A nanobody against ferrous iron transport protein A

The target was ferrous iron transport protein A from the TACK group: MVEEVVPLSTMPAGSKGIIEQLSGGVGLTRRLMEMGMTAGTQVEVIRNDMGPIVVKTRGITIAIGRGMANHILVRKIM

The starting nanobody was: QVQLQESGGGLVQAGGSLRLSCAASGSIPSSYSLTWYRQAPGKQREWVATMNSNGHKAYASSVEGRFTLSRDNAKNTVYLQMNSLKPEDTAVYYCNLYSSSGSYWGQGTQVTVSS

Predicted structure:
């Protein structure tokens, strides 16, 4: 596995990546998958300031709390 | 463009401490993340810790509680304080600065923890 990955919670606004894997227990992973945060999915960070992380994925915008975003490992892309 | 210089690696006994530095120079973007990765011989490079330009920090579970990120804004330098070091922390440590405009790597610094 190539590993230029970071948690989604740390990605700056305007950056893009591909979800590499979800970390955490089975329950958390299932909830993230239900939100569409699955391996192979491209995400674009719209906002990452003081509140939730706002991302665009598959044409829709989702707000993700920082706790959950810490468990979404994203491979950074240009 | 951005240049990164790691420093602070070395040989230390288990239980000891080291502080790595990643000094950034050049046209540093206002929004970025700075990440430490490490790679042991024969292993894949793994994520260690990240600090973004807003000061948010995240750590891999294997180092949380032992490693601490900090930043000196005047020097554009991010530090990785590594305490309670273990032989499995032995690796080349790399820093990476990532933004919407680019991804930049340092040369790496060797950390060796003897038992």
């Amino acid at each position: 596995m190539v590993e230029e990955v970071v948690p989604l919670s740390t990605m700056p606004a305007g950056s893009k990546g591909i979800i590499e894997q979800l970390s955490g227990g089975v329950g958390l992973t299932r909830r993230l998958m239900e939100m569409g945060m699955t391996a192979g999915t491209q995400v674009e960070v719209i906002r990452n300031d003081m509140g939730p992380i706002v991302v665009k994925t598959r044409g829709i915008t989702i707000a993700i709390g920082r706790g959950m975003a810490n468990h979404i490992l994203v491979r950074k892309i240009m | 463009q951005v240049q990164l210089q790691e420093s602070g690696g070395g040989l230390v006994q288990a239980g000891g401490s080291l502080r790595l530095s990643c000094a950034a120079s050049g046209s540093i973007p206002s929004s970025y993340s700075l990440t430490w990765y490490r790679q042991a011989p024969g292993k894949q490079r793994e994520w260690v810790a990240t600090m973004n330009s807003n000061g948010h920090k995240a750590y891999a579970s294997s180092v949380e509680g032992r490693f601490t990120l900090s930043r000196d804004n005047a020097k554009n330098t991010v530090y990785l304080q590594m305490n309670s070091l273990k032989p499995e922390d032995t690796a080349v440590y790399y820093c990476n600065l990532y933004s919407s405009s680019g991804s930049y790597w340092g040369q790496g610094t060797q950390v060796t923890v003897s038992s």

The site took in the target's N-terminal stretch through K16, its N48 to M50 loop, helical R66 and N70, and C-terminal K76 to M78. All structures and binding outcomes here were computed, and none was measured. Numbering runs sequentially along each chain, and every mutation was in the nanobody. We'll call the best design at each point the parent sequence.

Round 1. We began in CDR3, with N to S at position 96 and S to N at position 103. The starting design had no reliable pose, so neither residue had known partners. In terms of predicted binding, this was a step backward. The variant also lacked a reliable pose, leaving no contacts to explain why.

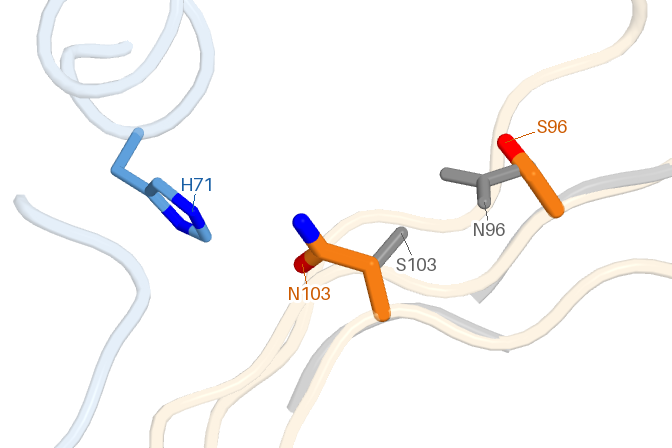
N96S and S103N with target H71, the old binder overlaid on the new pose, showing old side chains in gray, new in orange and the target in blue. In every panel, a dashed line is a polar contact in that particular model; only those that persist from model to model count as bonds in the text.

Round 2. Next came H to Y at position 56 in CDR2 and G to A at position 102 in CDR3, again without known partners. The pair yielded a binder predicted to grip more firmly, and became the parent sequence. Y56 lay against target S9 and R66 and hydrogen-bonded to N70, while A102 made no consistent contact. Tyrosine seems the likelier contributor, though neither was tested alone.

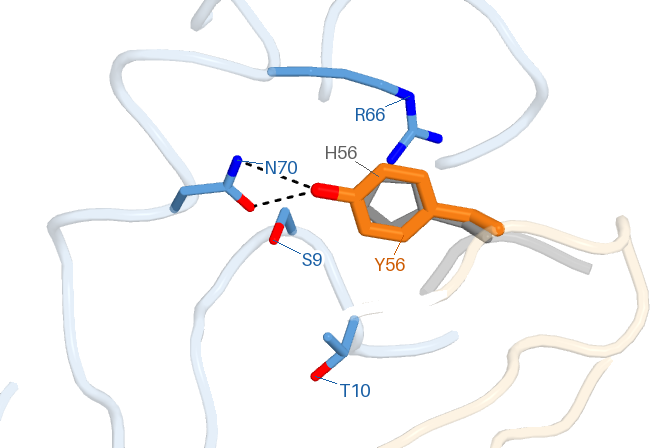
H56Y with target S9, T10, R66 and N70.

Round 3. S to T at position 31 in CDR1 came with Y to F at position 56. S31 had grazed target P12 and A13, and Y56 had bonded to target N70. With these swapped in, the binder ended up weaker in the prediction. The pose became uncertain, perhaps because phenylalanine lacks the hydroxyl for that bond.

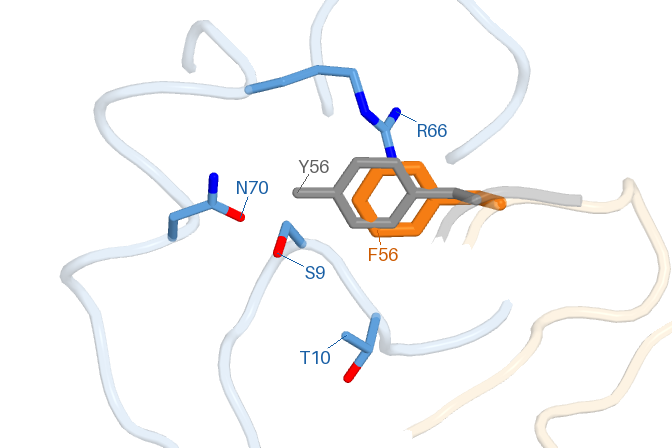
Y56F with target S9, T10, R66 and N70.

Round 4. The mutations were Y to S at position 32, which had brushed target P12, and N to L at position 54, which had met target M50 and bonded to the backbone of N48 and D49. They probably left the binder holding much less tightly, as modelled. No clear pose survived. Leucine's side chain cannot hydrogen-bond, but losing the ring at 32 may also have mattered.

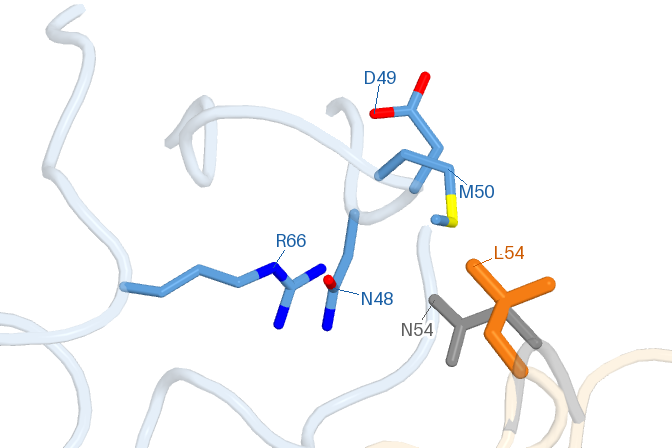
N54L with target N48, D49, M50 and R66.

Round 5. Y to F at position 98 changed a CDR3 ring that had rested on target P12, S15 and K76 and bonded to the backbone of K16 and I77. Here the mutation raised predicted binding, and it was kept. F98 retained that packing and added target M78, while nanobody W105 reached target V2. Apparently, nonpolar packing was worth more here than the hydroxyl's bonds.

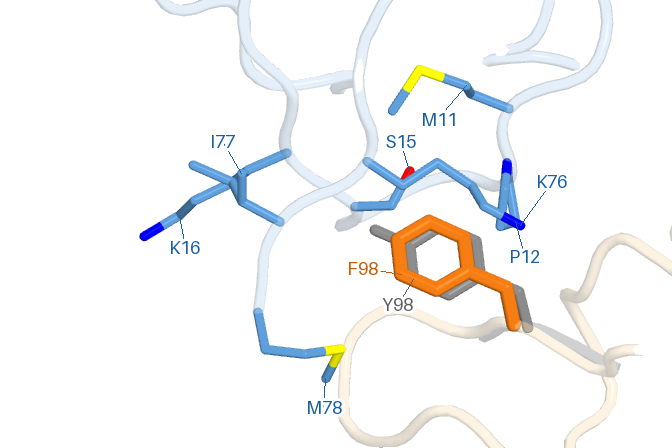
Y98F with target P12, S15, K16, K76, I77 and M78.

Round 6. N to D at position 96 accompanied S to A at position 99. N96 had hydrogen-bonded to target K76, and S99 had skimmed target P12 and M78. For predicted binding, this was a large step backward, with no dependable pose. Aspartate might seem a natural partner for lysine, but nearby target E4 may have repelled it. The alanine's share was unresolved.

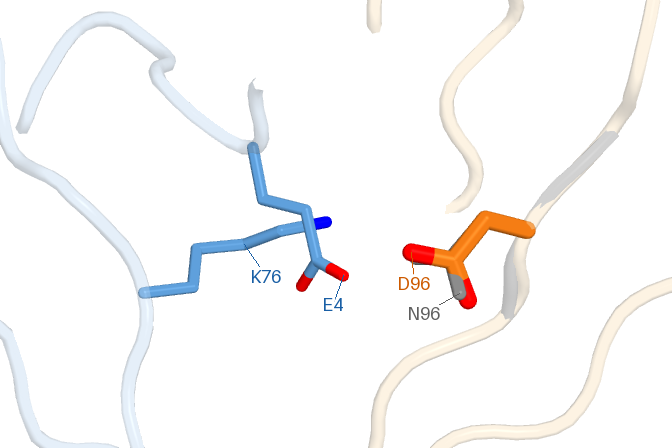
N96D overlaid on the earlier pose, with target E4 and K76.

Round 7. S to I at position 31 replaced a serine that by now bonded to the backbone of target A13. This yielded a firmer predicted grip and a new parent sequence. I31 only grazed target P12 and A13, and nanobody W105 lost target V2, so the contacts did not explain the gain.

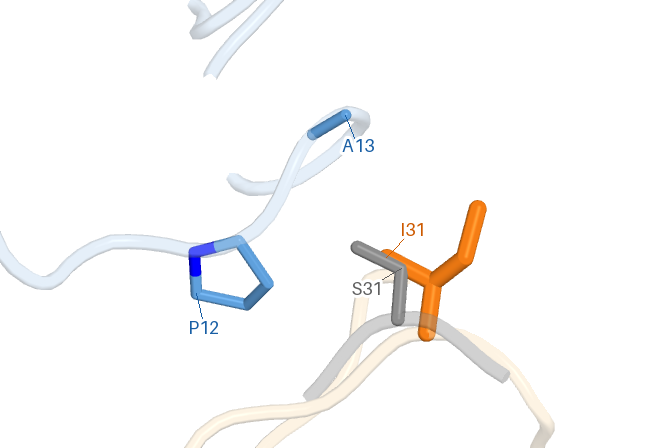
S31I with target P12 and A13.

Round 8. N to L at position 96 was paired with S to W at position 100. The old residues had bonded to target K76 and rested on target G14, respectively. The binder ended up far weaker in the model, without a settled pose. Leucine could not keep the bond, and tryptophan may have crowded the target's backbone.

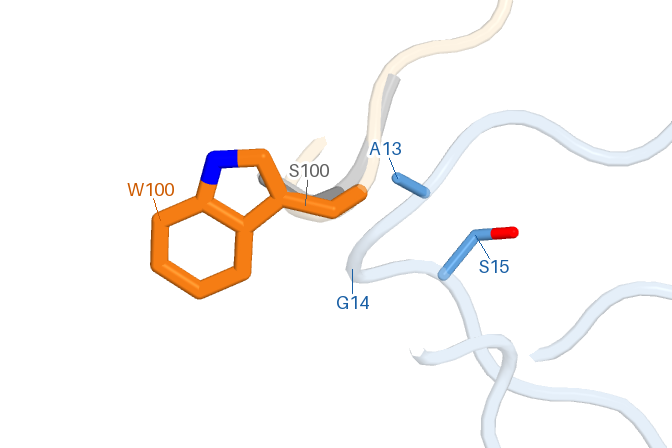
S100W overlaid on the earlier pose, with target A13, G14 and S15.

Round 9. N to Q at position 52 lengthened a CDR2 side chain lightly touching target S9, T10 and N48. It probably left the binder holding about as tightly, by prediction, and the parent sequence stayed. Q52 bonded to target N48, R66 and the backbone of T10 and M11, while nanobody N54 gained target M50. Burying a flexible polar group may have cost what those bonds earned.

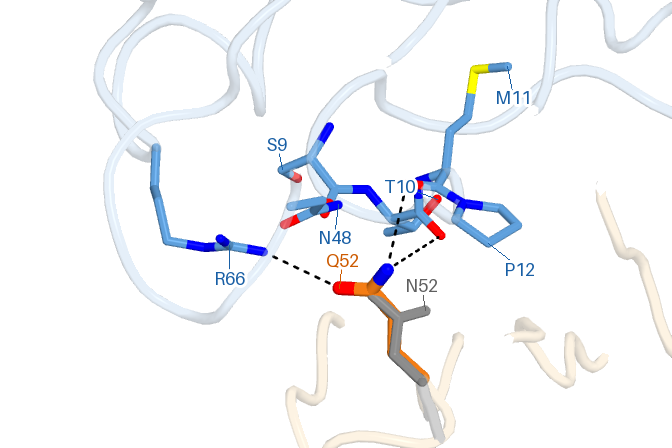
N52Q with target T10, M11, N48 and R66.

Round 10. N to V at position 52, beside target T10, came with F to Y at position 98, set against target P12, S15, K76 and M78. Here the mutations sharply lowered predicted binding, and the pose was unresolved. Restoring the hydroxyl reversed round 5, but Y98 had supported a pose before, so losing the amide at 52 plausibly contributed.

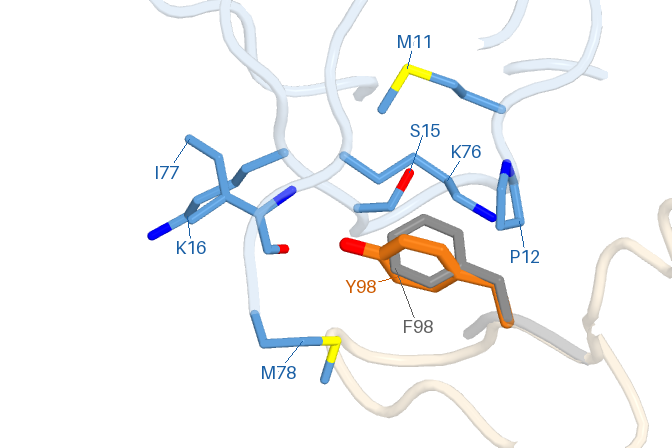
F98Y overlaid on the earlier pose, with target P12, S15, K76 and M78.

Round 11. T to R at position 50, which had leaned on target T10, joined F to I at position 98, the ring between target P12 and K76. In predicted binding, this was a major setback, leaving no trustworthy pose. Arginine may have been too long, or isoleucine a poor substitute for a flat ring.

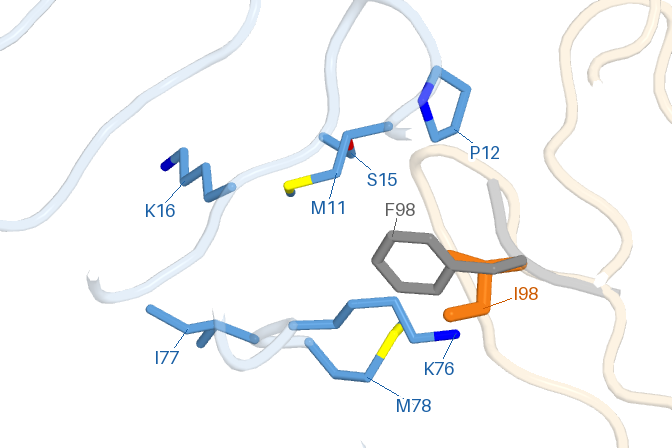
F98I overlaid on the earlier pose, with target P12, S15, K76 and M78.

Round 12. N to Q at position 54 came with S to D at position 100. N54 had bonded to the backbone of target N48 and D49, and S100 had sat on target G14. These yielded a much looser predicted grip and no clear pose. The longer amide may have overshot its partners, or the new charge may have been hard to bury.

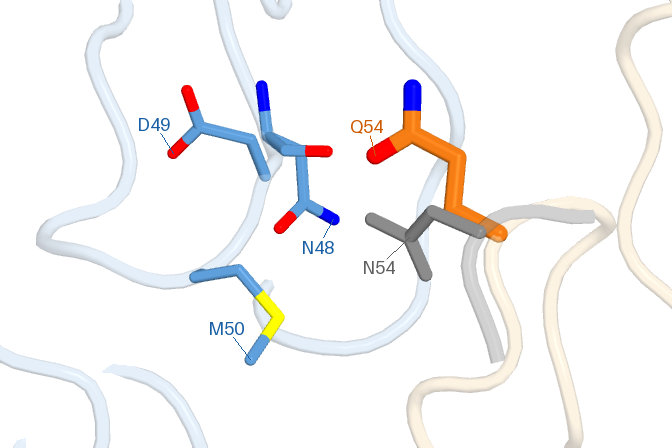
N54Q with target N48, D49 and M50.

Round 13. Y to D at position 32 replaced a CDR1 ring that just brushed target P12. With this swap, the binder ended up far weaker computationally and lost its defined pose. So slight a contact hardly explained that. Perhaps the ring supported the nanobody's own loops, which would also fit round 4.

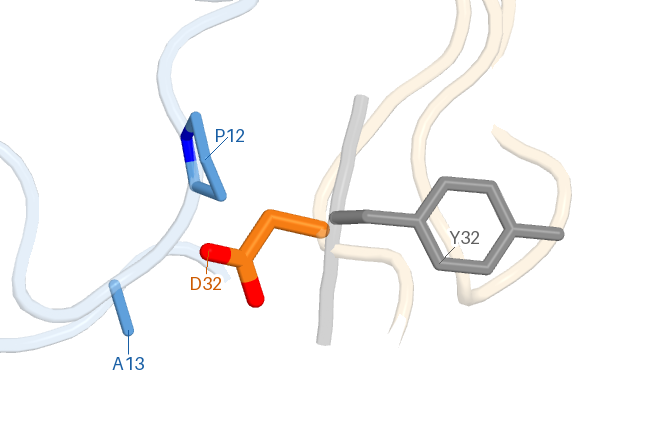
Y32D overlaid on the earlier pose, with target P12 and A13.

Round 14. Y to F at position 56, the partner of target S9, R66 and N70, now came with S to N at position 100, against target G14. The pair probably left binding much less tight, as computed. F56 lay on target S9, T10 and R66, N100 still met G14, and nanobody I31 settled on A13. The bond to N70 was gone, which suggested, as in round 3, that the hydroxyl mattered.

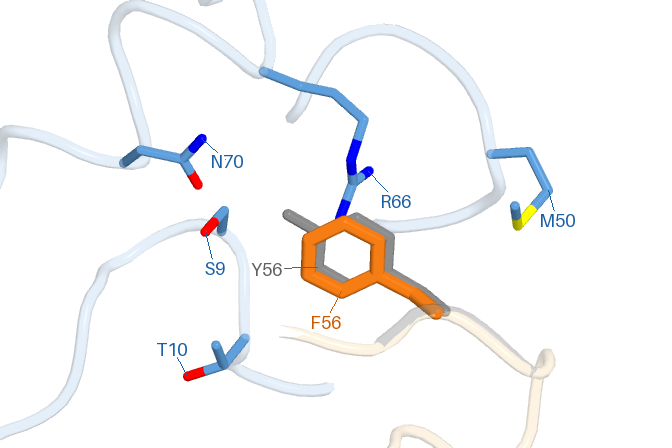
Y56F with target S9, T10, R66 and N70.

Round 15. S to A at position 100, on target G14, accompanied S to Y at position 103, which had skimmed target E3 and M78. Here the mutations raised predicted binding, and both were kept. A100 stayed on G14 and Y103 lay against M78. Nanobody I31 settled on target A13, T35 bonded to target K76, and Y37 to the backbone of target E4. A ring against methionine plausibly helped, though neither mutation was isolated.

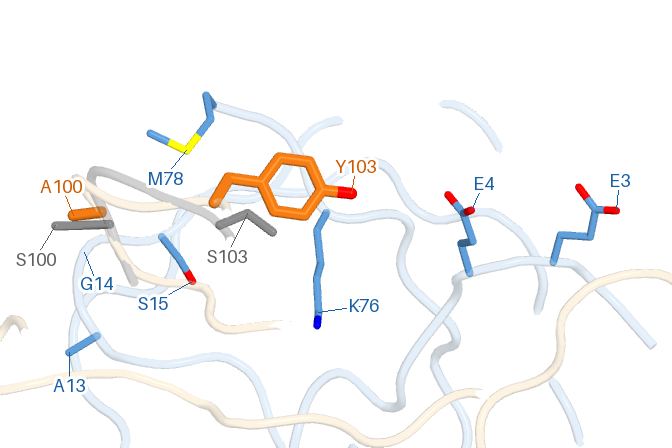
S100A and S103Y with target E3, E4, G14, K76 and M78.

Round 16. N to Y at position 52 came with S to D at position 101. N52 had touched target T10 and bonded to its backbone, while S101 had grazed target M78. In terms of predicted binding, this was a long step backward, with no reliable pose. The ring may have been too bulky, or the charge unwelcome near methionine.

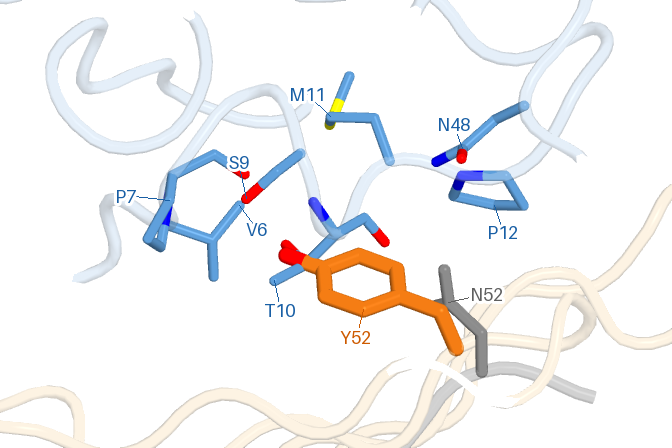
N52Y overlaid on the earlier pose, with target S9, T10, M11 and N48.

Round 17. I to N at position 31 changed the side chain resting on target A13. It yielded a far weaker predicted grip, and the pose became uncertain. This small nonpolar patch seemed to prefer isoleucine, although polar serine had allowed a pose earlier.

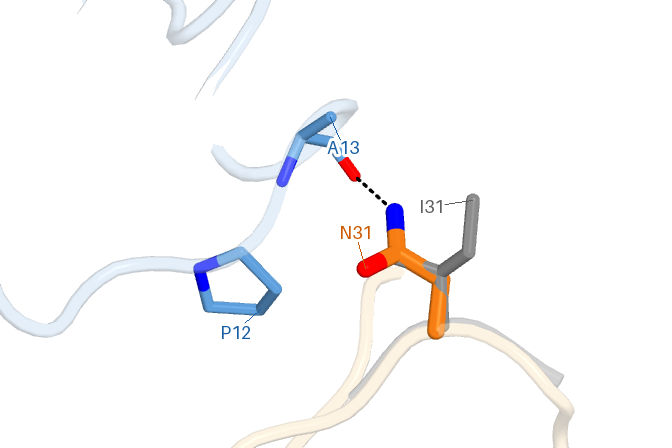
I31N with target P12 and A13.

The best design came from round 15, carrying I31, Y56, F98, A100, A102 and Y103. It was predicted to bind far better than the start, with a well-defined interface: QVQLQESGGGLVQAGGSLRLSCAASGSIPSIYSLTWYRQAPGKQREWVATMNSNGYKAYASSVEGRFTLSRDNAKNTVYLQMNSLKPEDTAVYYCNLFSASAYYWGQGTQVTVSS

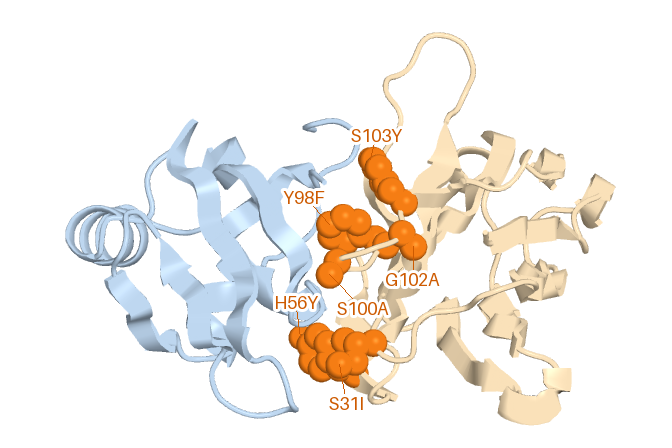
The final complex, with the target pale blue, the nanobody pale orange and the mutated side chains as orange spheres.

So what does this target want? The predictions favored phenylalanine at nanobody position 98, against target M11, P12, S15, K76 and I77, and tyrosine at 56, lying on target R66 and bonding to S9 and N70. They favored isoleucine at 31 by target A13 and, as a pair, alanine at 100 by target G14 and tyrosine at 103 by target M78.

Neutral amides supplied hydrogen bonds: nanobody N52 to target T10, where glutamine did about as well, N54 to target N48, and N96 to target K76. The unmutated framework contributed too, with R45 forming a salt bridge to target E4 and W47 covering target V6 and P7.

The predictions argued most directly against aspartate at 32, asparagine at 31 and tyrosine at 98. With less certainty, because the mutations came in pairs, they disfavored losing the hydroxyl at 56, replacing N54 or N96, putting larger side chains at 50 or 100 or a ring at 52, and adding acidic residues to CDR3.